# Fitting a nanobody to a dihydrolipoamide acetyltransferase

Our target was the dihydrolipoamide acetyltransferase component of the pyruvate dehydrogenase complex from Nostocales, or possibly one domain of it. The site was a largely helical surface where hydrophobic side chains lay among charged ones.

Target sequence: MSRPFKIEIAESEEELKKRLQTANLGNQKEKLIMLWWIKSGQVKEQQEIGKRLAKDTSTVTRWLQKYRTGGLHELLEMKKALLCKTQNS

Starting nanobody: QVQLVESGGGLVQAGGSLRLSCAASGSISDFITMGWYRQAPGKQRELVATISSSGSTLYADSVKGRFTISRDNAKNTVYLQMNSLKPEDTAVYYCRHSWFDYDDYREYWGQGTQVTVSS

Co-folded model of the target and the binder:
């Protein structure tokens, strides 16, 4: 394992899946499926995420750092005032 | 079920070009990536090029500058333009698509198409 996942993901597996099902932007979809793979235990290495998403591992690392710093809002680059954990559809 | 239909392989002289295409058919939701892998005799399958739903690309170092991946979103088709081909590019080329099918992440592979580059 080249990059262990020591990151706490606040969203549940089901919340991430629901957001994936409704995501329309490809970039947001890629970031959401990355989190879902980690939360569900389907992927153990950052390099595998990069291969699956056609991203260099350094990009994946930067995405995970954004998530650690500011959660989904920072990772997905959403407007701060309107984002909440229960916003769906 | 997603089915992948590959075309464009064959025999070509060194320095020549080929264009591979791979069309996805069947029940399709949203794709995550499309791309190409290759396997030469006695070697492990390796990534050649992929393109994501956001349009980002990833190439193996051995093909950068010579190969170009592109796609047609309306047709769920991925293309690989292979220029300046070398004998070292001889391999079976496999199309790969990945999808999030509302309930799960899924990967689909083509049957492979032979590319042979003669000197």
């Amino acid at each position: 394992m080249s990059r262990p996942f020591k990151i706490e993901i606040a969203e549940s597996e089901e919340e991430l899946k629901k957001r994936l099902q409704t995501a329309n932007l490809g970039n947001q979809k890629e970031k959401l499926i990355m989190l879902w793979w980690i939360k569900s235990g389907q992927v153990k290495e950052q390099q595998e995420i990069g291969k699956r998403l056609a991203k260099d591992t350094s990009t994946v690392t930067r995405w995970l750092q954004k998530y650690r710093t500011g959660g989904l809002h920072e990772l997905l680059e959403m407007k701060k005032a309107l984002l909440c954990k229960t916003q769906n559809s | 079920q997603v089915q992948l239909v590959e075309s464009g392989g064959g025999l070509v002289q060194a320095g020549g070009s080929l264009r591979l295409s791979c069309a996805a058919s069947g029940s399709i939701s949203d794709f995550i990536t499309m791309g190409w892998y290759r396997q030469a005799p006695g070697k492990q399958r390796e990534l050649v090029a992929t393109i994501s739903s956001s349009g980002s690309t990833l190439y193996a170092d051995s093909v950068k500058g010579r190969f170009t991946i592109s796609r047609d979103n309306a047709k769920n088709t991925v293309y690989l333009q292979m220029n300046s081909l070398k004998p070292e590019d001889t391999a079976v080329y496999y199309c790969r698509h990945s999808w999030f099918d509302y309930d799960d992440y899924r990967e689909y592979w083509g049957q492979g198409t032979q590319v042979t580059v003669s000197s």

All structures and binding effects here were computed, and only experiments could confirm them. Residues were numbered sequentially along each chain, without an antibody scheme.

The nanobody began with all three binding loops engaged. CDR1 reached target K29, I33, R52 and L53, while CDR2 met target E30, A54 and K55. CDR3 laid aromatic rings against a patch that included target L20, I33, W36 and W37. Each variant carried substitutions in the nanobody and was compared with its parent, the best design up to that point.

## 1. Positions 32 and 102

We began with I to G at position 32 and Y to W at position 102, and predicted affinity decreased sharply. In the parent, CDR1's I32 had rested on target I33, while CDR3's Y102 lay against target Q21 and hydrogen-bonded to it through its own backbone. The variant could not be placed reliably, so either the lost hydrophobic side chain or the larger ring might have been responsible.

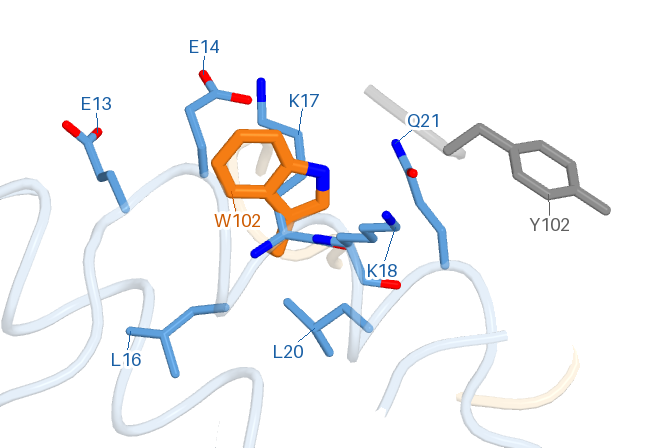
Y to W at position 102, overlaid on the parent's pose near target K17, L20 and Q21, with the old side chain gray, the new one orange and the target's residues blue. Dashes in these pictures mark polar contacts in a single prediction; some don't hold up in repeat predictions, and the text doesn't count them.

## 2. Position 54

S to E at position 54 was expected to hurt. This CDR2 serine had hydrogen-bonded to target E30 and K55. No dependable pose emerged for the glutamate, but repulsion from E30 was a plausible cause.

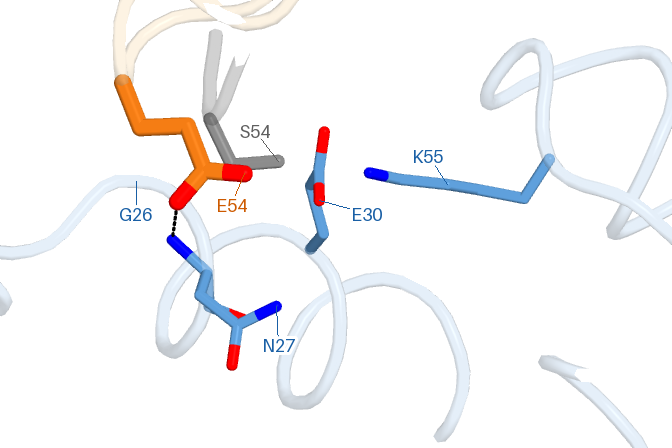
S to E at position 54, beside target E30 and K55.

## 3. Positions 31 and 50

F to S at position 31 with T to L at position 50 scored level with the parent, which was kept. Neither residue at 31 held a steady contact. In CDR2, L50 packed against target A54, which threonine had only grazed, and binder S53 gained hydrogen bonds to target G26 and E30. However, binder T33 and Y105 let go of target R52, perhaps cancelling those gains.

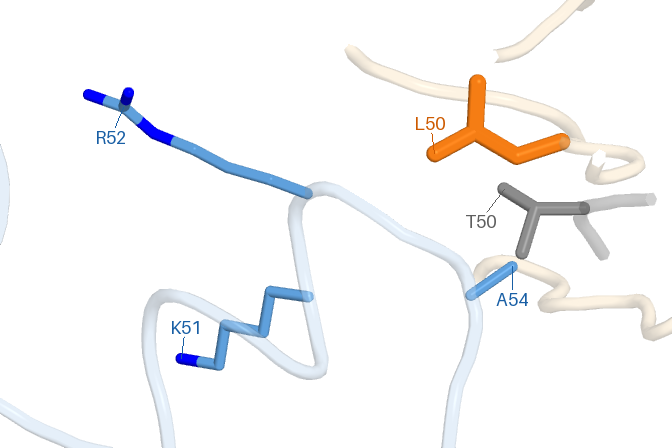
T to L at position 50, near target R52 and A54.

## 4. Positions 50 and 101

With T to M at position 50 and D to Q at position 101, predicted affinity increased greatly. M50 settled against target A54, and binder S53 bonded to target E30 through both backbone and side chain, while the same R52 contacts disappeared. Position 101, in CDR3, had no steady contact before or after.

Since leucine had also reached A54, that contact alone hardly explained the gain. Methionine's flexibility or the removal of a negative charge might have mattered. This variant became the parent.

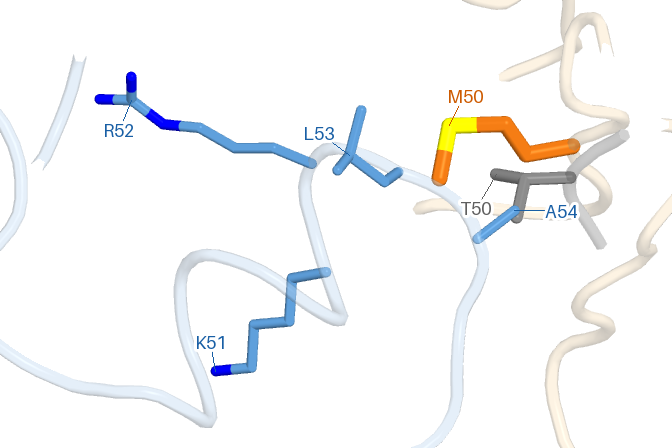
T to M at position 50, near target R52, L53 and A54.

## 5. Position 98

The predicted effect of S to E at position 98 was strongly negative. This CDR3 serine had no stable target contact, and the variant had no trustworthy pose, so contacts offered no explanation. There may have been little room for a longer, charged side chain.

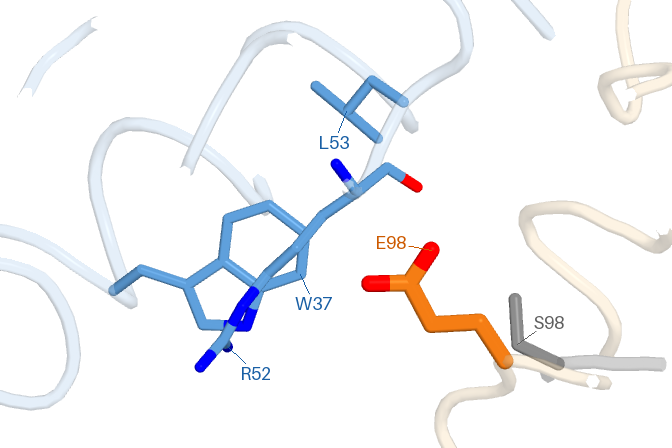
S to E at position 98, with target W37, R52 and L53.

## 6. Position 31

F to L at position 31 left predicted affinity essentially unchanged, and the parent stayed. Both side chains merely brushed target K29, suggesting that this CDR1 position contributed little.

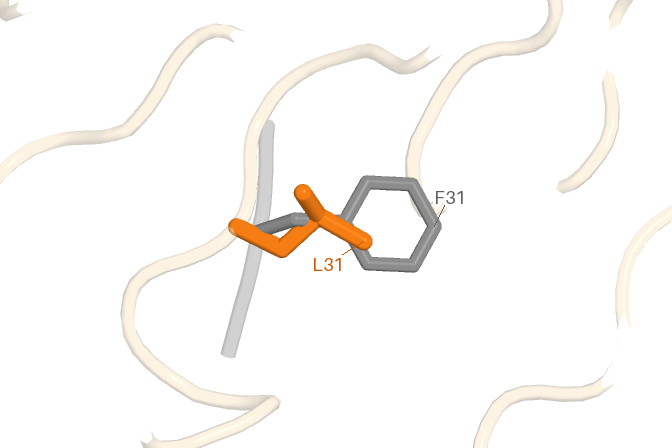
F to L at position 31, with no target residue near enough to draw.

## 7. Positions 32 and 53

Next came I to T at position 32 and S to P at position 53, which scored far below the parent. Binder I32 had been leaning on target K29, and S53 had bonded to target G26 and E30. The new pose was uncertain, but proline, lacking both a hydroxyl and a backbone NH, could have disrupted those bonds, and threonine could have weakened the packing.

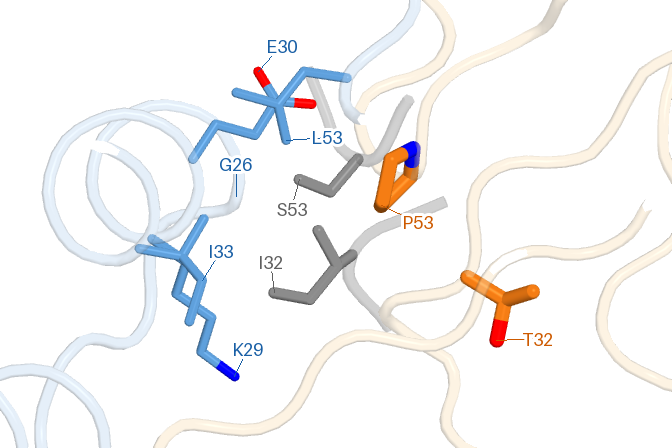
S to P at position 53 and I to T at position 32, near target G26, K29 and E30.

## 8. Positions 30 and 32

Pairing D to I at position 30 with I to T at position 32 was expected to hurt badly. The parent had held target K29 twice, through a salt bridge from D30 and packing from I32. With both altered and no reliable pose, we could not separate their effects.

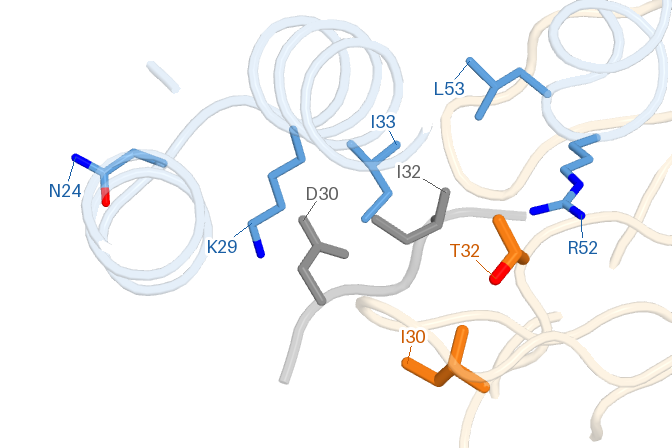
D to I at position 30 and I to T at position 32, near target K29 and I33.

## 9. Position 33

T to N at position 33 decreased predicted affinity steeply. This CDR1 threonine had sat against target L53, and the variant found no convincing placement. Both residues were small and polar, so threonine's branched shape may have been what counted.

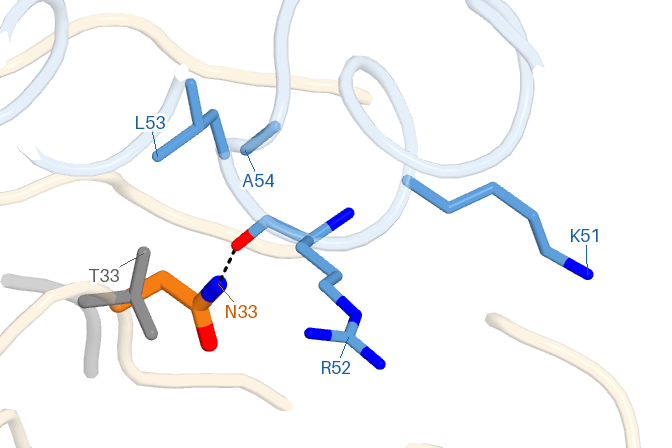
T to N at position 33, beside target R52 and L53.

## 10. Positions 56 and 105

For S to G at position 56 with Y to F at position 105, the predicted effect was large and negative. Binder S56 had hydrogen-bonded to target K55 and the backbone of A54, while Y105 covered target I33, W36 and W37. Each substitution removed a hydroxyl, but without a credible pose neither could be singled out.

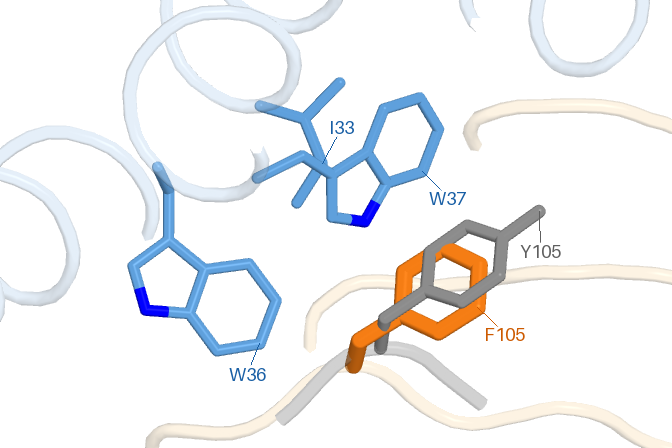
Y to F at position 105, with target I33, W36 and W37.

## 11. Positions 33 and 54

A variant with T to P at position 33 and S to G at position 54 scored far below the parent. Binder T33 had touched target L53, and S54 had contacted target N27, E30 and K55. The pose was unresolved, though both substitutions removed hydroxyls and could have reshaped their loops.

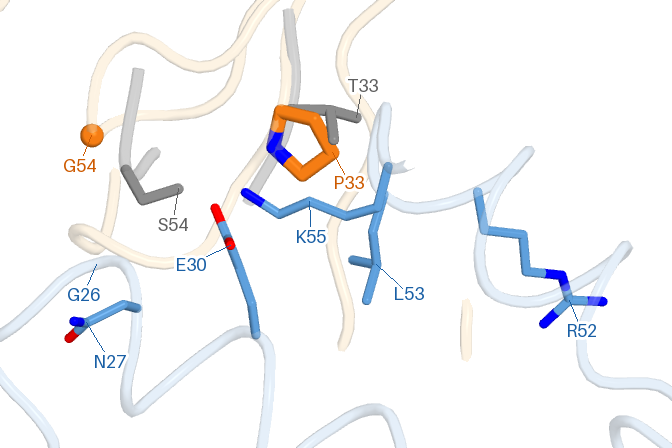
S to G at position 54 and T to P at position 33, overlaid on the parent's pose near target E30, L53 and K55.

## 12. Positions 52 and 54

After S to M at position 52 and S to L at position 54, predicted affinity decreased greatly. Both serines had hydrogen-bonded to target E30. No firm pose was found, and the hydrophobic replacements would probably have left that carboxylate short of partners.

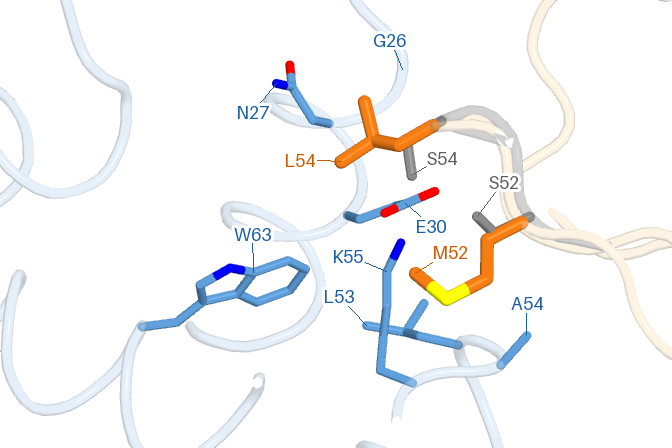
S to M at position 52 and S to L at position 54, overlaid on the parent's pose near target E30 and K55.

## 13. Positions 33 and 52

T to E at position 33 plus S to Y at position 52 was expected to hurt severely. The parent's small side chains had met target L53 and E30, respectively. Their larger replacements may have crowded the interface, although the modelled placement was too uncertain to tell.

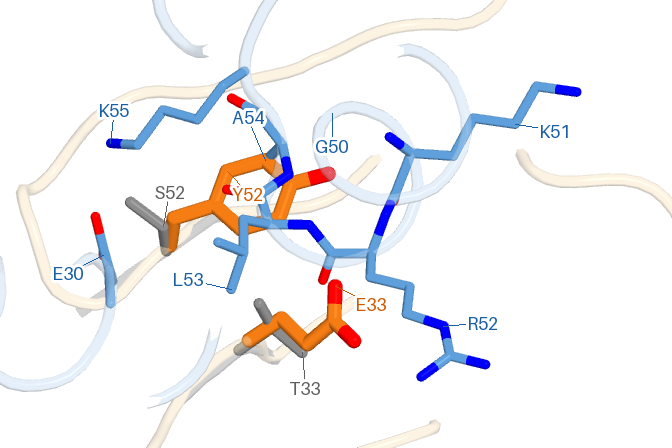
T to E at position 33 and S to Y at position 52, overlaid on the parent's pose near target E30 and L53.

## 14. Positions 56 and 105

S to Y at position 56 and Y to S at position 105 had a strongly negative predicted effect. A bulky ring replaced the serine bonded to target A54 and K55, while the ring covering target I33, W36 and W37 vanished. Either change could have been costly, and no clear pose distinguished them.

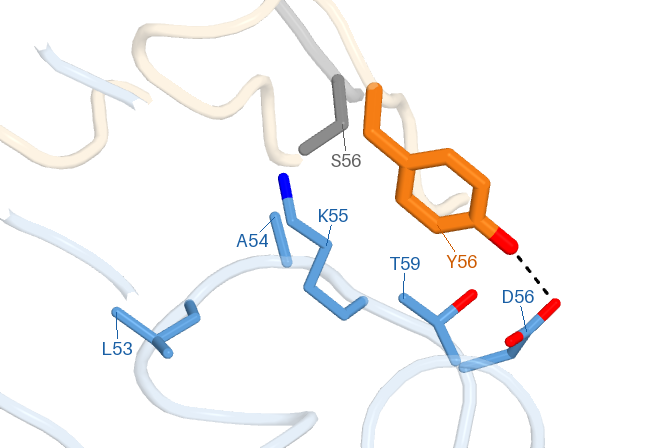
S to Y at position 56, near target A54, K55 and D56.

## 15. Position 30

D to N at position 30 was expected to help, and it was carried forward. Aspartate had formed a salt bridge with target K29, whereas asparagine scarcely reached it, so the contacts did not explain the gain. Perhaps a neutral amide was less costly to withdraw from water.

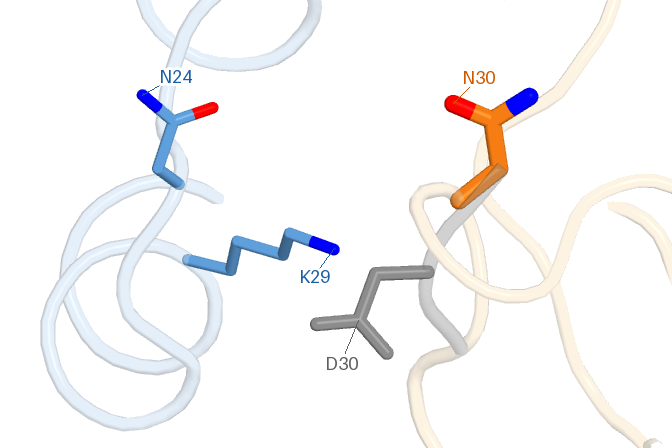
D to N at position 30, near target N24 and K29.

## 16. Position 104

D to T at position 104 scored below the new parent. Both residues only skimmed target W36, but binder D103 lost a salt bridge to target K17, and binder T33 lost its packing on target L53. The effect may have been indirect, through the shape of CDR3.

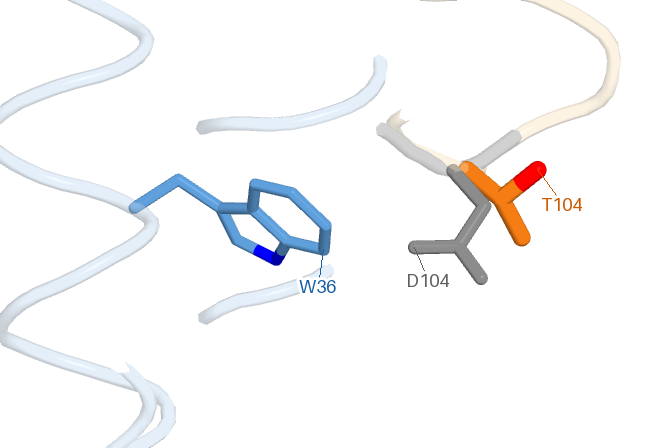
D to T at position 104, beside target W36.

## 17. Position 56

Predicted affinity decreased sharply with S to N at position 56. Asparagine still lay against target K55 but lost serine's hydrogen bonds to K55 and the A54 backbone, and binder T33 slipped off target L53. Polarity alone was apparently insufficient without serine's short reach.

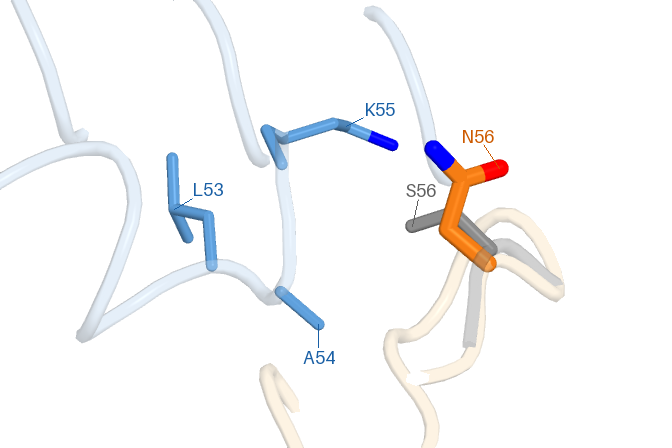
S to N at position 56, beside target A54 and K55.

## 18. Positions 29 and 52

Together, S to G at position 29 and S to T at position 52 scored far below the parent. Position 29 in CDR1 lost its backbone hydrogen bond to target K29, while T52 kept the bond to target E30. Binder S56 also lost its bond to target A54 and its packing on K55, and binder D103 stopped packing on target K17. A looser CDR1 or an extra methyl in CDR2 might have shifted the fit.

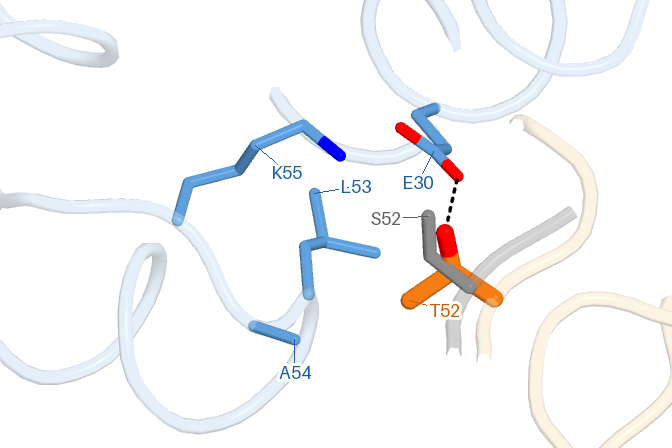
S to T at position 52, near target E30, A54 and K55.

## 19. Positions 53 and 99

The predicted effect of S to T at position 53 with W to L at position 99 was positive, and both were kept. T53 retained its backbone bond to target E30 and traded serine's other hydrogen bonds for packing on G26 and E30. Binder N30 gained a bond to target K29, while binder T33 left target L53. Position 99 made no steady contact either way, but could have contributed by reshaping CDR3.

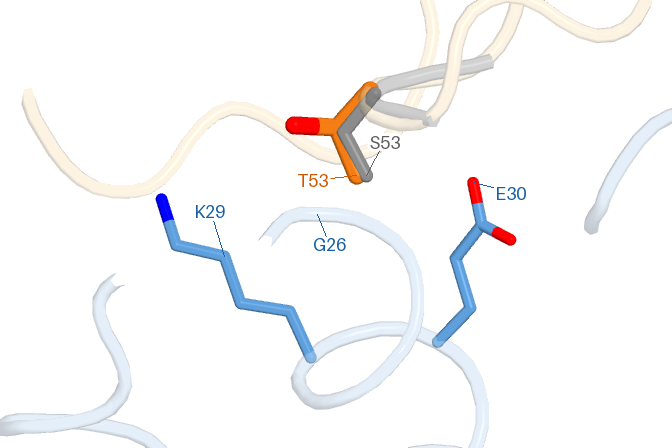
S to T at position 53, near target G26, K29 and E30.

## What the predictions favored

Variant 19 was the best design overall: QVQLVESGGGLVQAGGSLRLSCAASGSISNFITMGWYRQAPGKQRELVAMISTSGSTLYADSVKGRFTISRDNAKNTVYLQMNSLKPEDTAVYYCRHSLFQYDDYREYWGQGTQVTVSS

It carried N30, M50, T53, L99 and Q101. Its predicted affinity was far above that of the starting nanobody, with moderate confidence in the modelled interface.

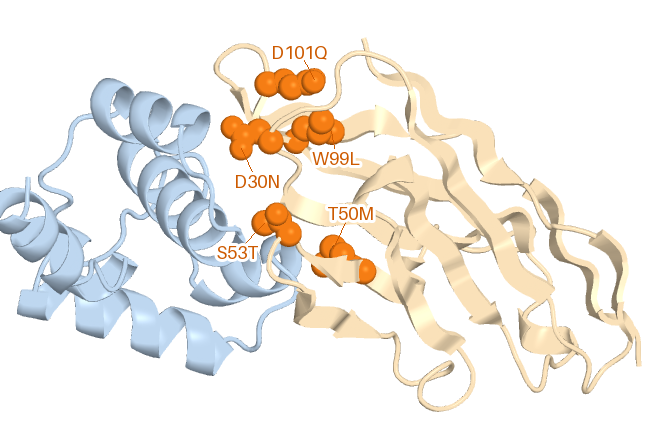
The final complex, with the target pale blue, the nanobody pale orange and the side chains that differ from the start as orange spheres.

So what did this target want? The predictions favored small hydroxyl side chains in CDR2, with binder S52, S54 and S56 bonding to target E30, K55 and the backbone of A54. Beside them, binder T53 packed on target G26 and E30, and binder M50 and L58 on target A54, although M50 and T53 each arrived with a second substitution.

In CDR1, the predictions preferred neutral, polar N30 near target K29, hydrophobic I32 on target I33, and threonine at 33, even though its contact did not persist. In CDR3, aromatic F100 and Y105 covered the hydrophobic patch around target W36, and binder D103 paired with target K17. The roles of L58, F100 and D103 rested on modelled contacts alone.

The predictions argued against glutamate at binder positions 54 and 98, asparagine at 33 and 56, and threonine at 104. Paired substitutions also cautioned against shrinking I32 or Y105. Most consistently, every variant that replaced the serine at 52, 54 or 56 was expected to hurt.